The starting design is a 74-residue minibinder of three helices, which lays its first and third helices against a helical stretch of its target, a Lactococcus phage transcription repressor. Every structure and outcome described here is a computed prediction, and none is a measurement of binding.

Target sequence: MDTQEHRAIIAANIKKYLQMSGIKQKDFASKIGIVPSTLSDYLNMRITPSQGVIQKMADILGVEKSDIDTTYKNKLSLNLDRLIDEALFYKKEIIEEKDREFFKKTLDAYFHSKNKN

Starting binder sequence: SPLEEFERRERQAIRELLEELMEKASEGDFESFEEFMEAYEDEIDDKIEEFGENFGFTEEAVEYIARLAFDAAQ

Here is the predicted structure of the unmutated complex.
């Protein structure tokens, strides 16, 4: 999905839920903590709101982030599979390093004990 | 198989932790990972204990998950 398609999805959903809420655009910008021109840029697809800004919008409008950015769950799912694999790889690396250190210490202790006998 | 079921539960637990921490990282305006970790220290400590007991994760491995979530939310 290219950047403009993503912006169009977000902008369309912001407009929809803002209209449903009855909150005026200027007041909505104030509640988010942005200037009205920044909100206009989101609505006219000139910039992409951050995920933090999308969360604030969702909270004010009484919806979920995924209602505003409907690609969020799909994008998140693809990223999550890769991140899960990364986490499991890192866990395995730590455990293998600790196992190697344990074997080294165990062998050293055994041979020191054996040599003193 | 019991191993496949363990791996499935492990992957699901990691998924849920990543989702939770990415959402928390997205909601805040954290300037650094260290600031994020301080803000959620109690929650992360609880997860370190849970993951250690259930899946054999070390503290370092759980903190790495937190790093992945924070970086992905930026």
């Amino acid at each position: 999905m290219d950047t403009q398609e993503h912006r169009a999805i977000i902008a369309a959903n912001i407009k929809k839920y803002l209209q449903m809420s009855g909150i005026k655009q200027k007041d909505f910008a104030s509640k988010i903590g942005i200037v009205p021109s920044t909100l206009s840029d989101y609505l006219n697809m000139r910039i992409t709101p951050s995920q933090g800004v999308i969360q604030k919008m969702a909270d004010i409008l009484g919806v979920e982030k995924s209602d505003i950015d409907t690609t969020y769950k799909n994008k998140l799912s693809l990223n999550l599979d890769r991140l899960i694999d990364e986490a499991l790889f890192y866990k395995k690396e730590i455990i293998e390093e600790k196992d190697r250190e344990f074997f080294k210490k165990t062998l050293d202790a055994y041979f020191h004990s054996k040599n003193k006998n | 198989s019991p191993l496949e079921e363990f791996e499935r539960r492990e992957r699901q637990a990691i998924r849920e932790l990543l989702e939770e921490l990415m959402e928390k990282a997205s909601e805040g305006d954290f300037e650094s990972f260290e600031e994020f970790m301080e803000a959620y220290e109690d929650e992360i400590d609880d997860k370190i204990e849970e993951f250690g007991e259930n899946f054999g994760f070390t503290e370092e491995a759980v903190e790495y998950i937190a790093r992945l979530a924070f970086d992905a939310a930026q």

On binder helix 1, I14 and L18 cover a hydrophobic strip formed by target L80, L83, I84 and L88. Alongside, binder E10, R11 and R15 make salt bridges to target K91, D85 and D81, respectively. Helix 3 sets Y64, I65 and L68 around target A87, while the preceding loop brings F57 and T58 to target K91 and I94. This design is the initial parent sequence, and any mutant that outranks its parent replaces it.

The first mutant, E10D, shortens the helix 1 glutamate that rests on target L88 and pairs with K91. It ranks worse than the parent sequence, and the binder can no longer be placed with confidence. The charge is unchanged, so reach is the likely issue: with one methylene fewer, aspartate may be unable to lie across the leucine and still meet the lysine.

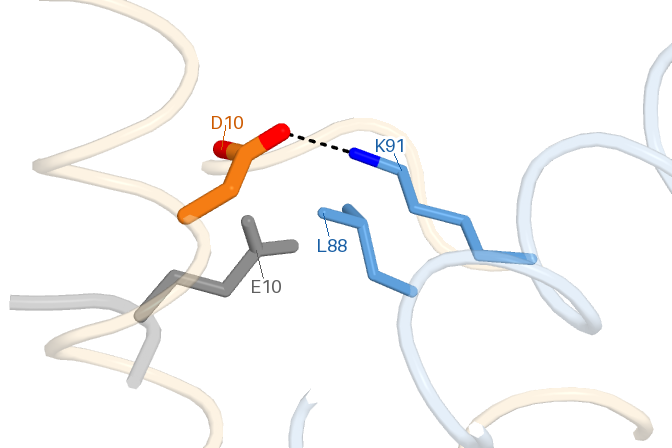
E10D beside target L88 and K91, with the old side chain in gray, the new one in orange and target residues in blue. Here and below, any dashes link polar atoms that lie close in one sampled model; the text follows the consensus of the predictions, so the two can differ.

F57H puts histidine in the binder's loop, where phenylalanine leans against target K91. Predicted affinity is essentially unchanged, and the parent sequence stays. Histidine touches the same lysine, which suggests that a smaller, more polar ring serves about as well against its long side chain.

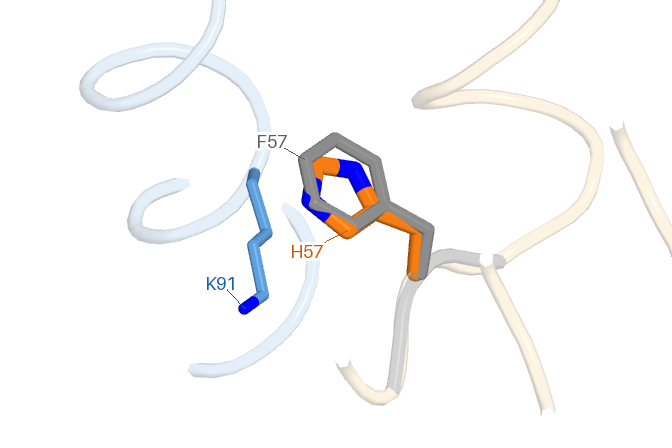
F57H and target K91, with the old binder laid onto the new pose.

On helix 3, L68A trims a leucine that contacts target L83, E86 and A87. This mutant is expected to be a weaker binder, and it yields no reliable bound arrangement. A lone methyl group probably cannot span those residues, leaving a gap in the hydrophobic middle of the interface.

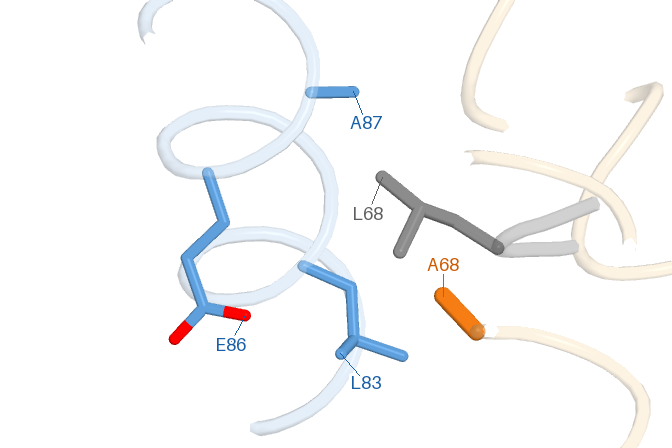
L68A facing target L83, E86 and A87.

E19L replaces the helix 1 glutamate lying against target L80 with a hydrophobic residue. The mutant scores about level with the parent sequence and is not kept. Leucine contacts L80 just as glutamate does and finds no additional partner, so this contact seems not to depend on the charge.

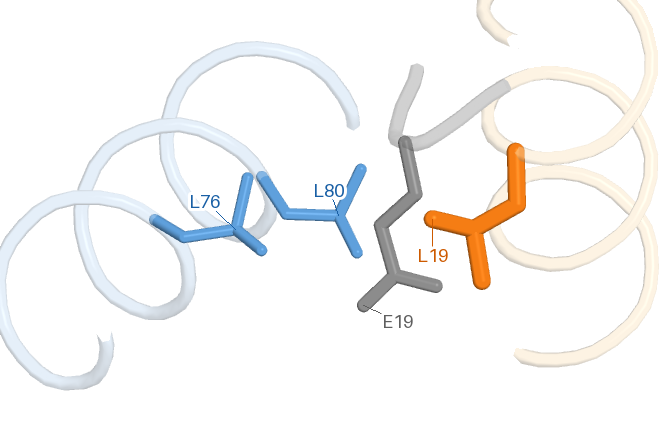
E19L with target L76 and L80.

Y64F removes the hydroxyl from a helix 3 tyrosine that sits on target A87 and Y90. The ranking hardly moves, so tyrosine remains. Phenylalanine preserves both contacts, implying that the ring does the work and the hydroxyl adds little.

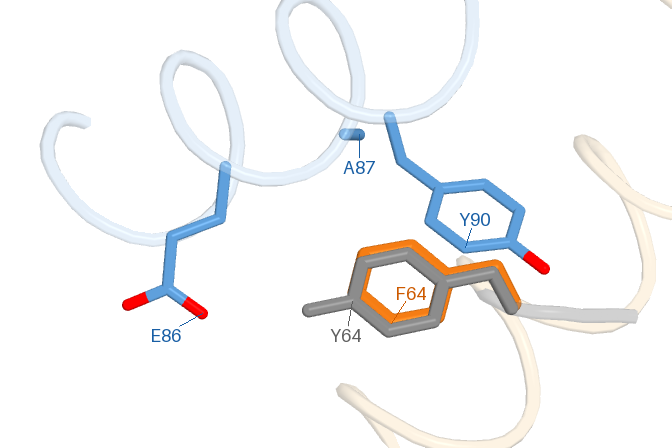
Y64F next to target E86, A87 and Y90.

Back on helix 1, I14F introduces an aromatic ring where isoleucine nestles against target I84 and L88. Predicted affinity is lower, and the binder's position becomes uncertain. Both side chains are hydrophobic, which points to shape: a long, flat ring may not fit a space that suits a compact, branched residue.

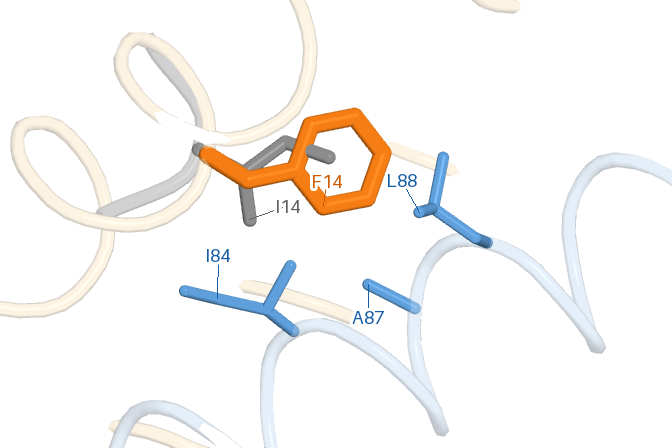
I14F laid onto the earlier design's pose, with target I84, A87 and L88.

I14W exchanges the same isoleucine, with its contacts to target I84 and L88, for tryptophan. It ranks far worse than the parent sequence, again without a dependable pose. The penalty grows from phenylalanine to tryptophan, as one would expect if extra bulk here holds the two helices apart.

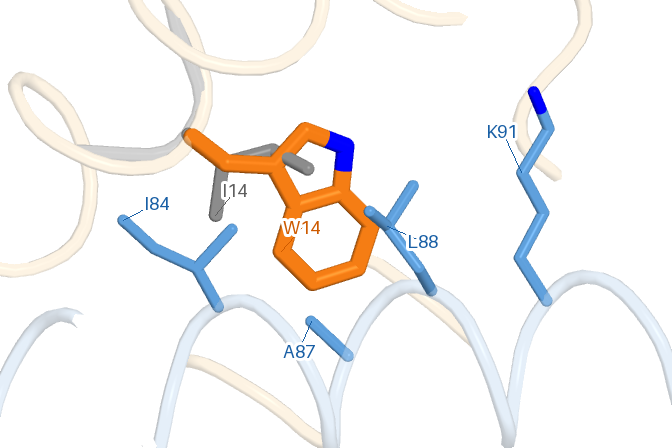
I14W overlaid on the earlier pose, among target I84, A87, L88 and K91.

F57G removes the loop side chain that lies on target K91. The mutant is predicted to bind worse, and no well-defined complex emerges. Since histidine is tolerated here, the likely cost is the loss of a ring against the lysine, although glycine may also make the loop too flexible.

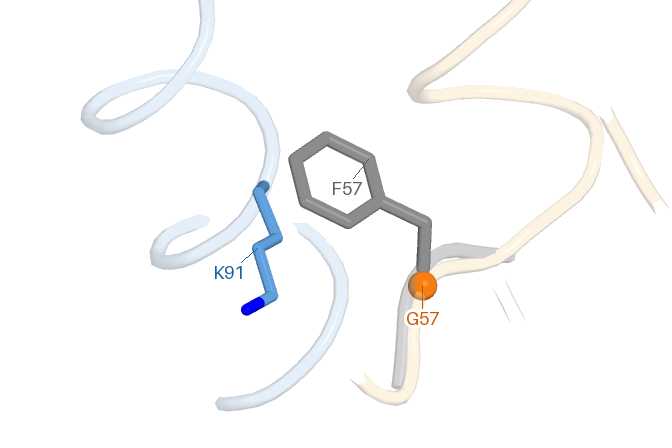
F57G placed on the earlier design's pose beside target K91.

Near the end of helix 3, A72L enlarges a binder alanine that only grazes target L83. It scores above the parent sequence and takes its place. The leucine reaches target K75, L76 and N79, and helix 1 changes partners too: binder E19 moves from target L80 to L76, while binder M22 and E23 pick up target Y72. The gain plausibly comes from extending the interface onto this neighbouring patch with both helices.

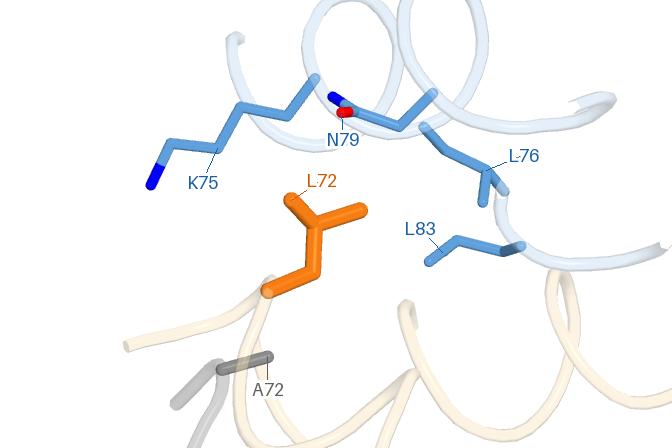
A72L with target K75, L76, N79 and L83.

With A72L in place, M22G strips away the helix 1 methionine side chain that now touches target Y72, K75 and L76. Predicted affinity is much higher, and this mutant becomes the parent sequence. Glycine itself hardly meets the tyrosine, but its neighbours do: binder L18 gains a backbone hydrogen bond to target Y72, and binder L72 settles against that residue. L18 also trades target L80 and L83 for L76, and the salt bridge from binder R15 to target D81 is lost. Glycine usually costs helix stability, so the inference is that methionine was in the way, and that the room it leaves for the tyrosine is worth more than the lost contacts.

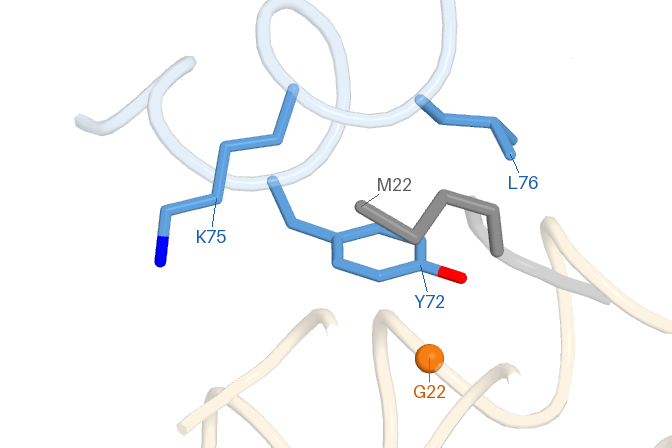
M22G opposite target Y72, K75 and L76.

G22A adds a methyl group to that glycine, which just brushes target Y72. The mutant scores far below the parent sequence, so glycine stays. Alanine makes its own backbone hydrogen bond to Y72, but binder L18 loses its bond and returns from target L76 to L80 and L83. Binder I14 also loses target A87, while binder R15 gains target I84. L18 thus has the partners it had with methionine at position 22, suggesting that even a methyl is enough to block the seating that glycine allows.

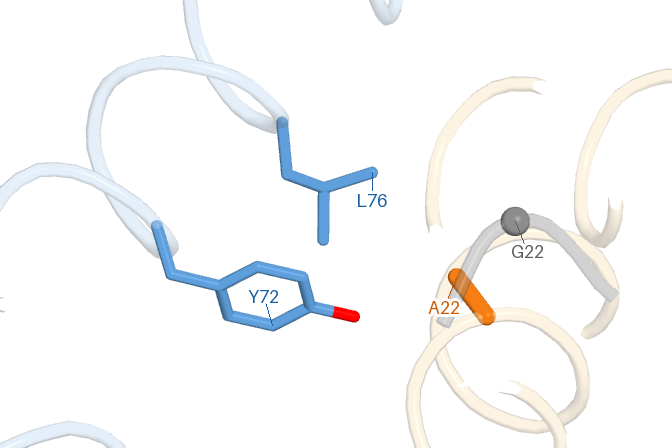
G22A near target Y72 and L76.

Further along helix 1, E27D shortens a glutamate in marginal contact with target Q51 and K65. It is predicted to bind about equally well and is not carried forward. Aspartate does form a salt bridge with target K65, but an ion pair at the rim probably earns little when water competes for both charges.

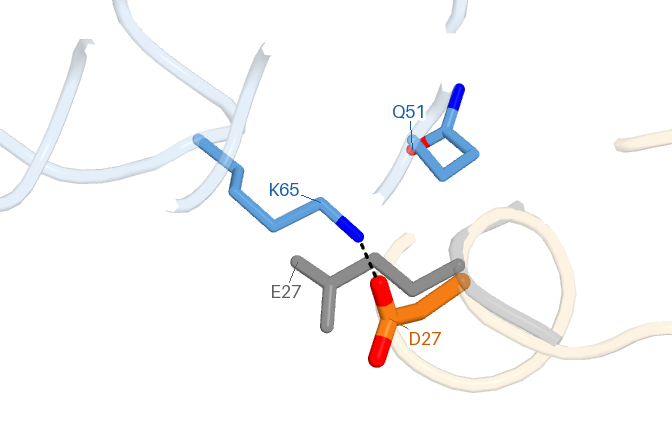
E27D with target Q51 and K65.

In the loop, T58W substitutes tryptophan for a threonine that now contacts target I94 and K98. This mutant is expected to be a stronger binder, and the mutation joins A72L and M22G in the parent sequence. Tryptophan keeps both partners and adds target I95. The loop apparently has room for a broad ring, which can cover more of the two isoleucines.

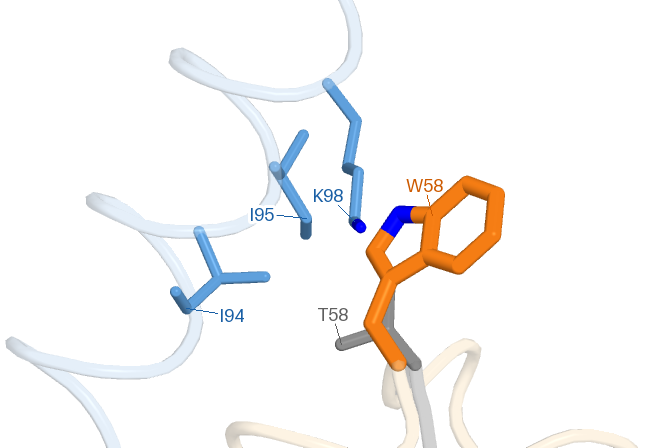
T58W against target I94, I95 and K98.

A69L lengthens a helix 3 alanine that lies just within reach of target Y72. Predicted affinity is much lower, and the complex has no trustworthy pose. A light contact need not mean spare room, and leucine may intrude on the space that the target tyrosine occupies.

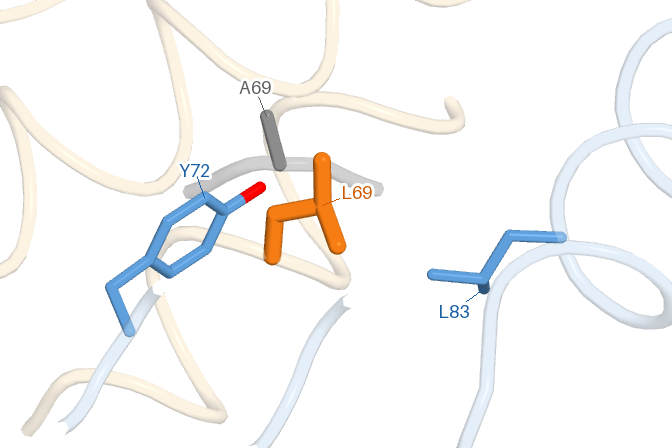
A69L laid onto the earlier design's pose, with target Y72 and L83.

A69V tries valine in place of the same alanine at the edge of target Y72. It ranks far worse than the parent sequence and likewise cannot be docked with confidence. Valine is a poorer helix former than alanine, but leucine is a good one and fares similarly, so crowding is the simpler explanation for both.

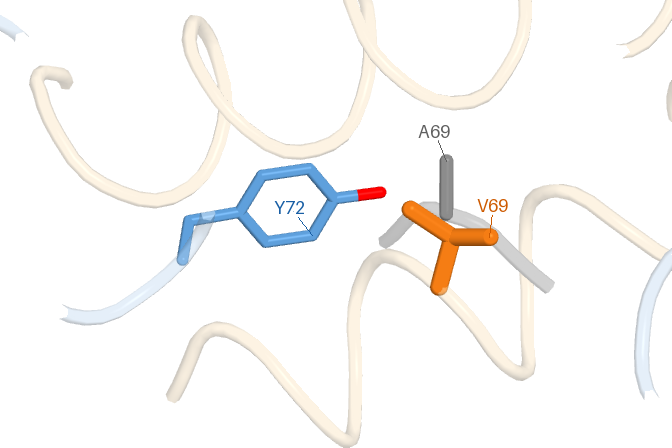
A69V superimposed on the earlier pose beside target Y72.

L72I moves the branch point of the binder leucine that contacts target Y72, K75 and L76 and makes a backbone hydrogen bond to K75. The mutant scores below the parent sequence, and leucine is retained. Isoleucine still touches target Y72 and K75 and adds N79 and L83, but it loses L76 and the hydrogen bond. The two residues are the same size, so branching next to the backbone probably spoils the fit.

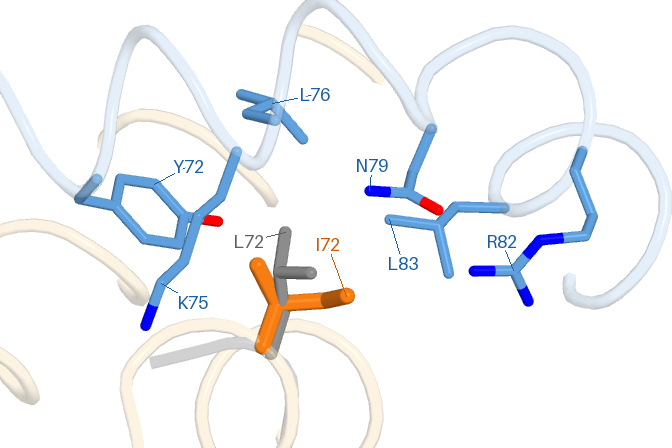
L72I among target Y72, K75, L76, N79, R82 and L83.

The best design overall is M22G+T58W+A72L, which ranks far better than the starting design and has a confidently predicted interface.

Final binder sequence: SPLEEFERRERQAIRELLEELGEKASEGDFESFEEFMEAYEDEIDDKIEEFGENFGFWEEAVEYIARLAFDLAQ

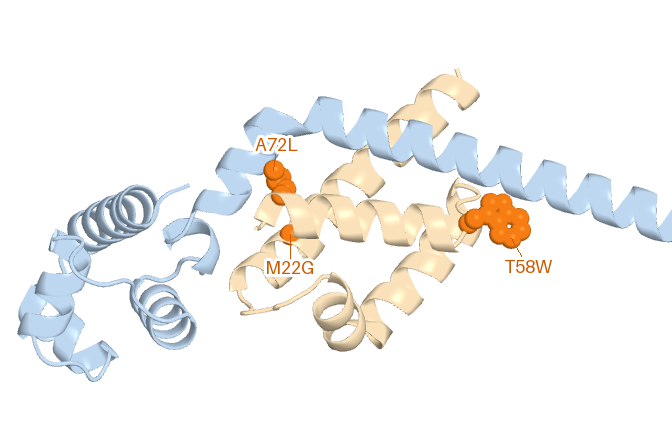
The whole final complex, with the target in pale blue, the binder in pale orange and the side chains that differ from the start as orange spheres.

Against this target, the predictions favor a closely fitted aliphatic centre. Binder position 14 suits isoleucine against target I84, A87 and L88, and position 68 suits leucine against target L83 and A87. Around target K91, they favor the full reach of glutamate at binder position 10 and a ring, either phenylalanine or histidine, at 57. Predicted affinity rises when hydrophobic contact is extended at either end, with leucine at binder position 72 on target Y72, K75 and L76, and tryptophan at 58 on target I94, I95 and K98.

Target Y72 appears to need room, which glycine at binder position 22 and alanine at 69 provide, with binder L18 making the backbone hydrogen bond to it. The hydroxyl at binder position 64, the charge at 19 and the length of the acid at 27 make little difference in the mutants tried. What the predictions advise against in the binder is an aromatic ring at 14, anything larger at 22 or 69, isoleucine at 72, a shorter acid at 10, and cutting away the side chains at 57 and 68.